A long, largely hydrophobic helical surface poses a chemical problem: a binder must cover its leucines and aromatic rings while accommodating the polar and charged groups scattered among them. Here that surface belonged to a DUF3958 family protein from Enterococcus.

Target sequence: MENREEHINKKLSQLTADQEMNRKQRWRLEELERDCQRLSMQHEAFLSEIIQTTQDKKSIHYFSEMEEEIVHLHKRNFSDLEDKKESLQAEAKELIHSENALLQERKDNQLLE

Starting design, a 73-residue minibinder: MSIEESIKFLKIYLLALKAFLEFLKTHGDPTDDSPEELKEFFEEFVEEIDELDDDDIEELFELFKEFYEAFIK

The binder's first helix lay along the site, and its third helix reached the region around target Y62. All structures were predicted, and all verdicts on binding came from scoring their interfaces rather than from measurement. Each variant mutated the template, the best binder so far, and was compared with it.

## Variant 1: E4→D

Binder E4, in the first helix, had no steady target contact. Shortening it to aspartate left predicted binding unchanged. D4 formed a salt bridge with target R28, apparently of little net value.

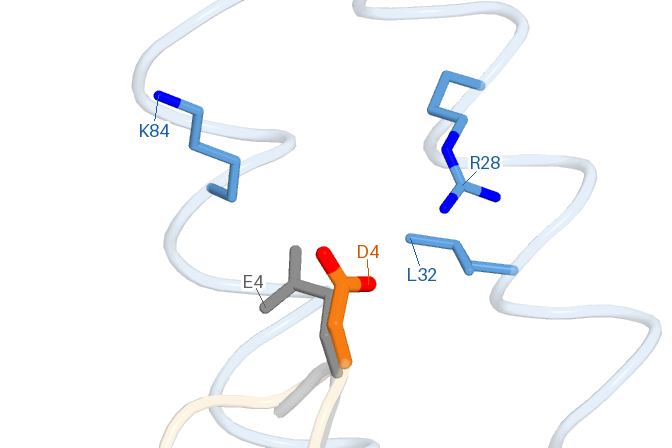
E4→D beside target R28, L32 and K84, with the old side chain gray, the new one orange and target residues blue. Throughout, dashed lines are the polar contacts of just the one model drawn; the discussion ignores those that don't recur across predictions.

## Variant 2: I3→E

Binder I3 rested against target N77 and L81. With glutamate there, the score hardly moved. E3 paired with target K84 but approached the like-charged D80, so attraction and repulsion may have canceled.

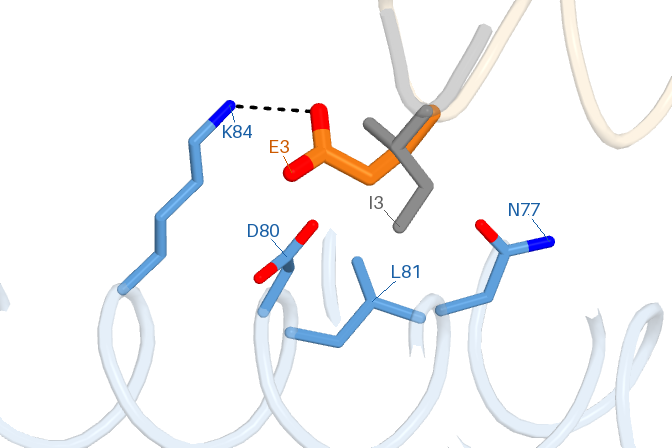
I3→E with target N77, D80, L81 and K84.

## Variant 3: L10→G, D56→E, K73→S

Binder L10 contacted target H43 and I70, with a backbone hydrogen bond to H43. Binder D56 had no steady partner, and the terminal K73 grazed target D56 and K58. The modelled interaction stayed about as strong. G10 kept only the hydrogen bond, E56 remained unengaged, and S73 gained a backbone hydrogen bond to target K58, possibly offsetting the lost packing.

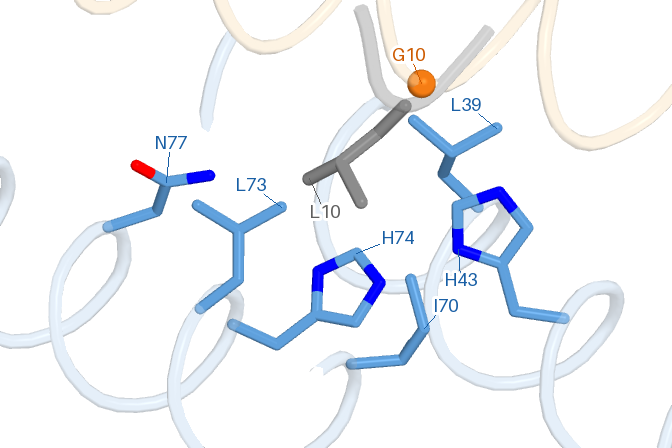
L10→G with target L39, H43, I70, L73, H74 and N77.

## Variant 4: I3→Y, L17→I, K18→I

In the first helix, I3 touched target N77 and L81, L17 touched target L47, and K18 lay against target F46. This variant tied with the template. Y3 reached target L29, L32, D80 and L81, I17 met F46, L47 and M66, and I18 stayed on F46. Broader contact alone was evidently insufficient.

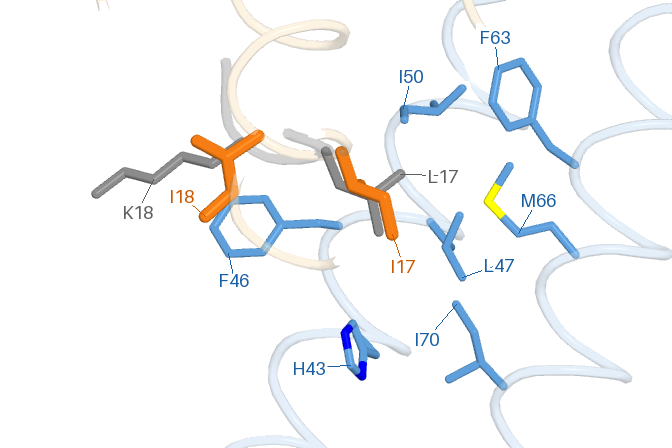
L17→I and K18→I near target F46, L47 and M66.

## Variant 5: L10→D, L24→F, E66→M

Binder L10 sat against target H43 and I70, L24 brushed target T53, and E66 hydrogen-bonded to target Y62. Together the mutations were predicted to impair binding. D10 hydrogen-bonded to target H43 and H74, F24 leaned on T53, and M66 lost the bond to Y62. Burying a carboxylate beside target L39 and L73 was a plausible cost, though not an isolated one.

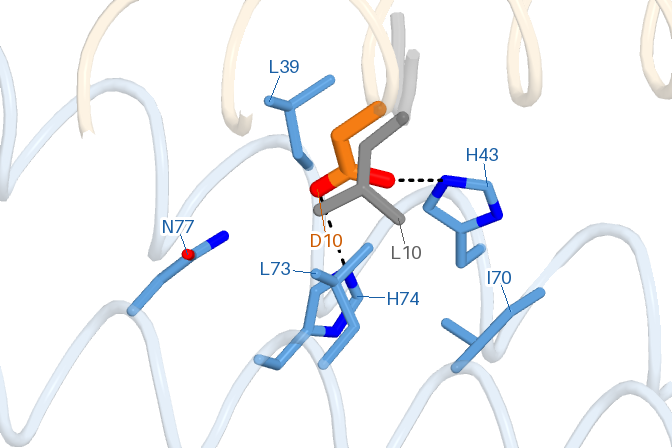
L10→D among target L39, H43, I70, L73 and H74.

## Variant 6: E66→H, F67→T, A70→G

All three third-helix residues touched target Y62; F67 also met target F63, and A70 had a backbone hydrogen bond to target S59. Predicted binding was unchanged. H66 still hydrogen-bonded to Y62, T67 kept F63, and G70 largely withdrew. New first-helix packing on target L32 and L39 may have compensated.

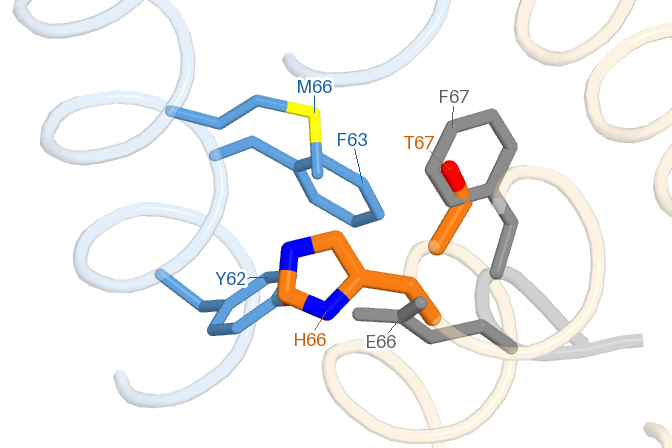
F67→T and E66→H with target Y62, F63 and M66.

## Variant 7: L14→P

Binder L14, midway along the first helix, contacted target Q42, H43 and F46. The modelled interaction got weaker with proline. P14 retained H43 and F46, but binder I3, F20 and L21 each lost a contact. Proline lacks the amide hydrogen that a helix uses, so it probably distorted this one.

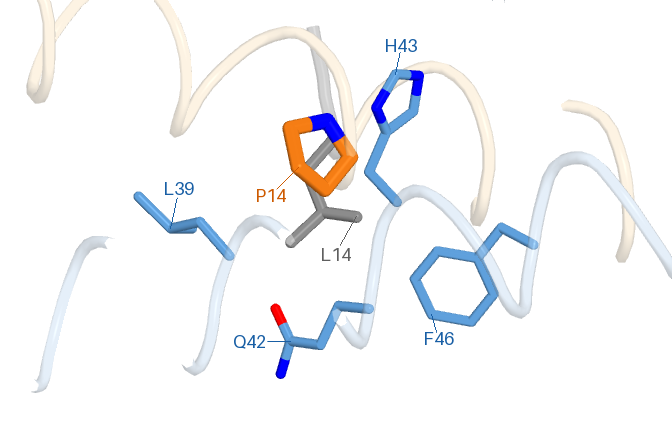
L14→P facing target L39, Q42, H43 and F46.

## Variant 8: K25→E

Binder K25 formed a salt bridge with target E49. Reversing its charge made no appreciable difference to the score. Although E25 now faced a like charge, water may have screened the pair at this edge of the site.

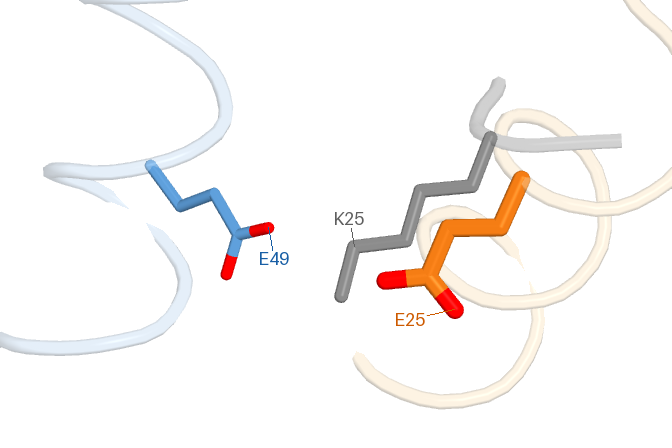
K25→E opposite target E49.

## Variant 9: E4→L, L14→A, A70→V

Binder E4 lacked a steady partner, L14 touched target Q42, H43 and F46, and A70 met target S59 and Y62. The variant was predicted to bind more tightly and became the template. L4 covered target L32, A14 sat against H43 with a backbone hydrogen bond, and V70 rested on Y62. Added hydrophobic cover and a small, helix-friendly alanine could both have helped, but their effects were not separated.

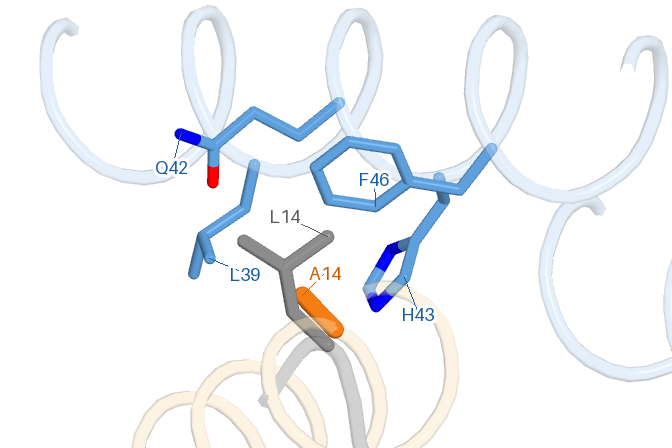
L14→A with target L39, Q42, H43 and F46.

## Variant 10: I7→L

Binder I7 lay against target L32 and C36. Its isomer scored about the same. L7 kept both contacts, suggesting that this greasy patch tolerated either branching pattern.

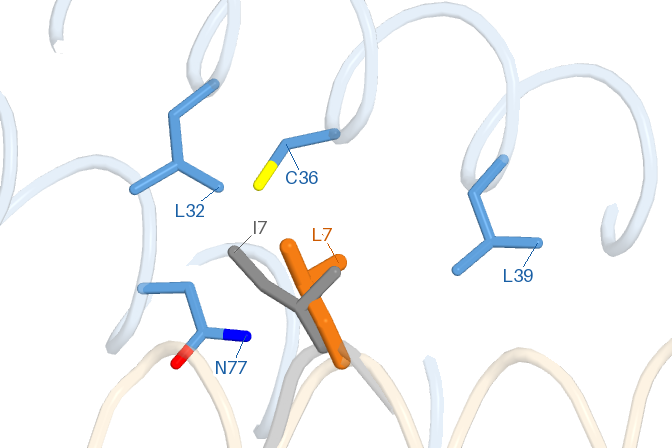
I7→L near target L32, C36, L39 and N77.

## Variant 11: I3→E, E66→L, F71→L

Binder I3 contacted target N77 and L81, E66 bonded to and packed against target Y62, and F71 touched target T54. Predicted binding held level. All three replacements made only glancing contact. A new hydrogen bond from binder D29 to target T54 appeared, but the contacts did not clearly explain the tie.

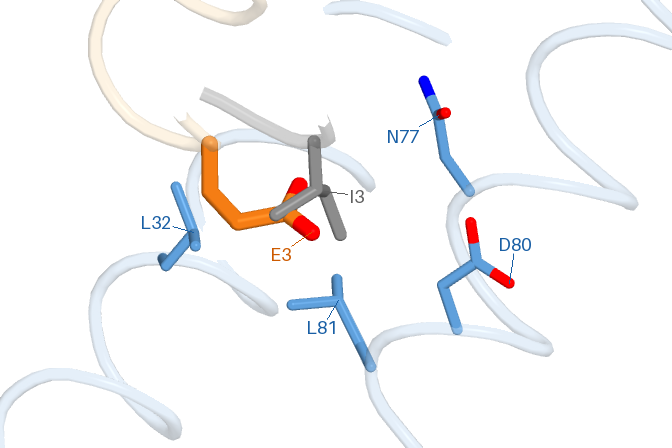
I3→E with target L32, N77, D80 and L81.

## Variant 12: K73→S

The binder's last residue, K73, had a backbone hydrogen bond to target K58. Serine proved superior by the score and was carried forward. S73 also hydrogen-bonded to K58, and removing a positive charge beside that lysine may have eased repulsion. In variant 3, the accompanying mutations could have masked this benefit.

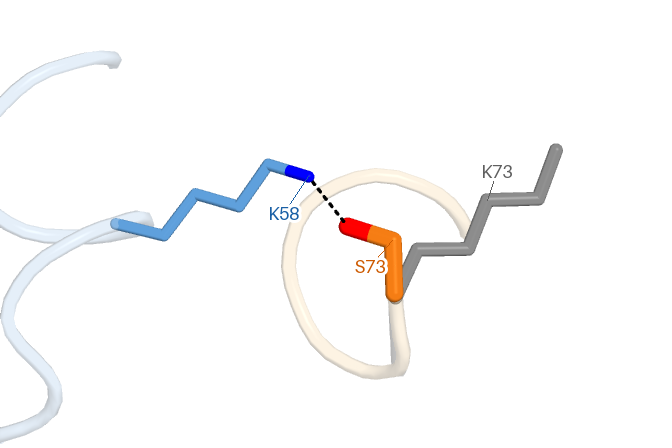
K73→S beside target K58.

## Variant 13: S6→H, K11→Y, V70→I

Binder S6 hydrogen-bonded to target N77, K11 lay on target L39, and V70 touched target Y62. Predicted binding was sharply reduced. The binder shifted, placing H6 on target F46, Y11 on target I70 and L73, and its own I70 on target R28. The bulkier side chains may not have fitted the original arrangement, though none could be singled out.

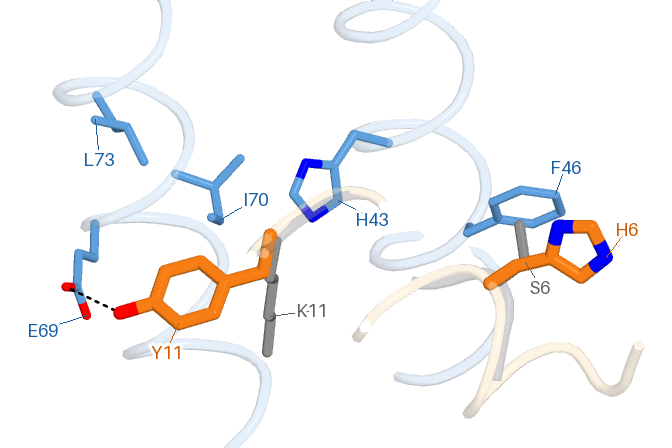
K11→Y and S6→H, with the old binder laid onto the new pose, near target F46, I70 and L73.

## Variant 14: D50→P

Binder D50 occupied a loop without steady target contact. Proline left the modelled interaction essentially as it was. P50 also stayed clear of the target, and a loop presumably accommodated its ring more easily than the helix had at position 14.

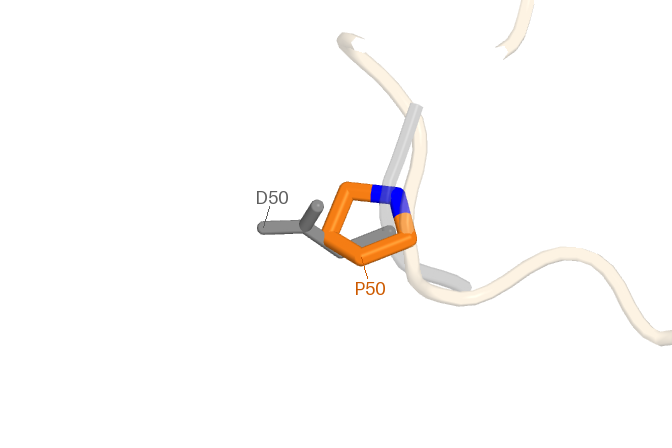
D50→P, with no target residue close enough to draw.

## Variant 15: I3→L, F67→M, F71→Y

Binder I3 met target N77 and L81, F67 contacted target Y62, F63 and M66, and F71 touched target T54. The modelled interaction got stronger, making this the new template. Each replacement kept the same partners, while binder L17 gained target M66 and binder I7 lost target L32. Flexible methionine may have settled better among the rings, but the contacts left the cause unresolved.

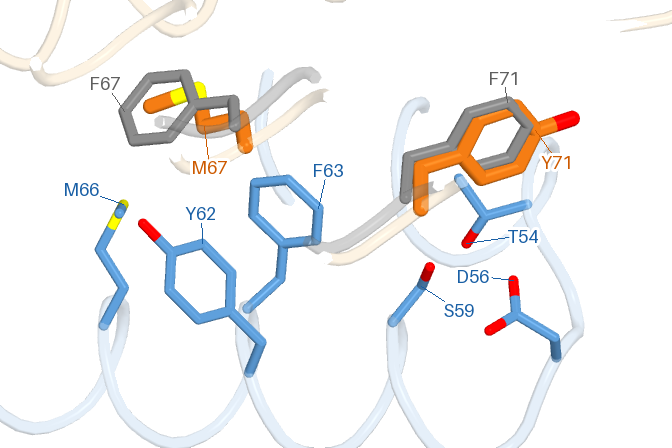
F67→M and F71→Y near target T54, Y62, F63 and M66.

## Variant 16: S6→K, E66→D, S73→E

Binder S6, E66 and S73 hydrogen-bonded to target N77, Y62 and K58, respectively. The variant was inferior by the score. All three bonds disappeared, along with some hydrophobic packing, and K6 gained a salt bridge to target D80 while approaching the positive R76. The combined losses probably outweighed that one ion pair.

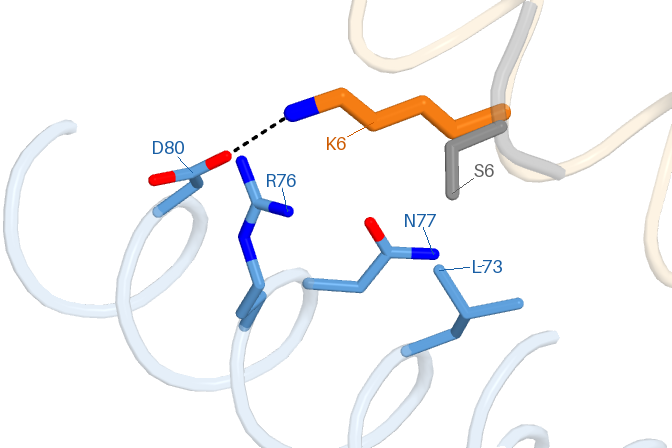
S6→K with target L73, R76, N77 and D80.

## Variant 17: L10→Q, K25→Y, V70→Q

Binder L10 nestled among target L39, H43, I70, L73 and H74, K25 paired with target E49, and V70 touched target Y62. This combination was predicted to bind far more weakly. Q10 kept only H43, Y25 had no steady partner, and Q70 grazed the distant target R28, suggesting displacement. Since glycine had been tolerated at position 10, a polar group in hydrophobic surroundings was a likelier problem than the missing leucine, though the other mutations may have contributed.

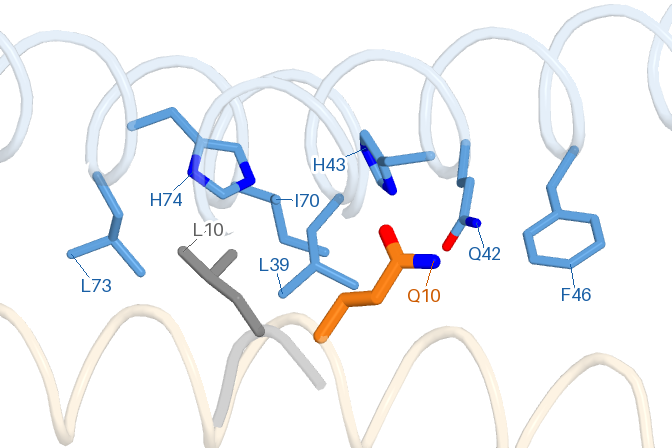
L10→Q among target L39, H43, I70, L73 and H74.

## What the target wanted

Variant 15 was the overall best, far superior to the start by the score and with a confidently predicted interface. It carried I3→L, E4→L, L14→A, F67→M, A70→V, F71→Y and K73→S.

Final sequence: MSLLESIKFLKIYALALKAFLEFLKTHGDPTDDSPEELKEFFEEFVEEIDELDDDDIEELFELFKEMYEVYIS

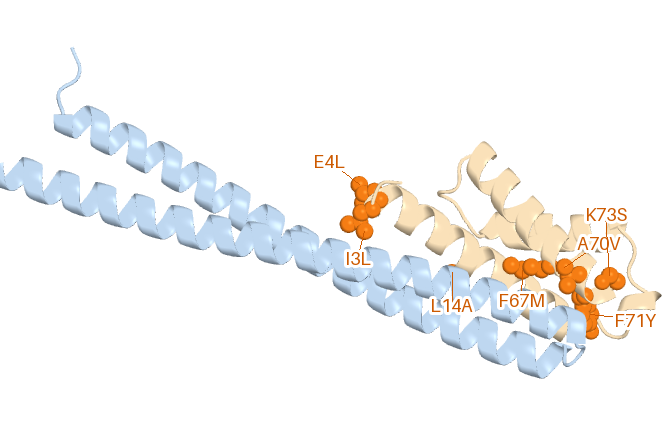
The final complex, with the target pale blue, the binder pale orange and side chains that differ from the start as orange spheres.

The predictions favored a hydrophobic stripe along the binder's first helix. L3, L4 and I7 covered target L81, L32 and C36, L10 and A14 flanked target H43, and Y13, L17, F20 and L21 met the patch spanning target F46, I50, F63, M66 and I70. On the third helix, M67 and V70 gave nonpolar cover to target Y62, and Y71 reached target T54. Small polar residues suited binder positions 6 and 73, beside target N77 and K58.

Peripheral salt bridges made little predicted difference. The predictions argued against proline within the first helix and, less certainly because the mutations came in groups, against polar side chains at binder position 10, bulky ones at 6, and added bulk at 11 or beyond valine at 70.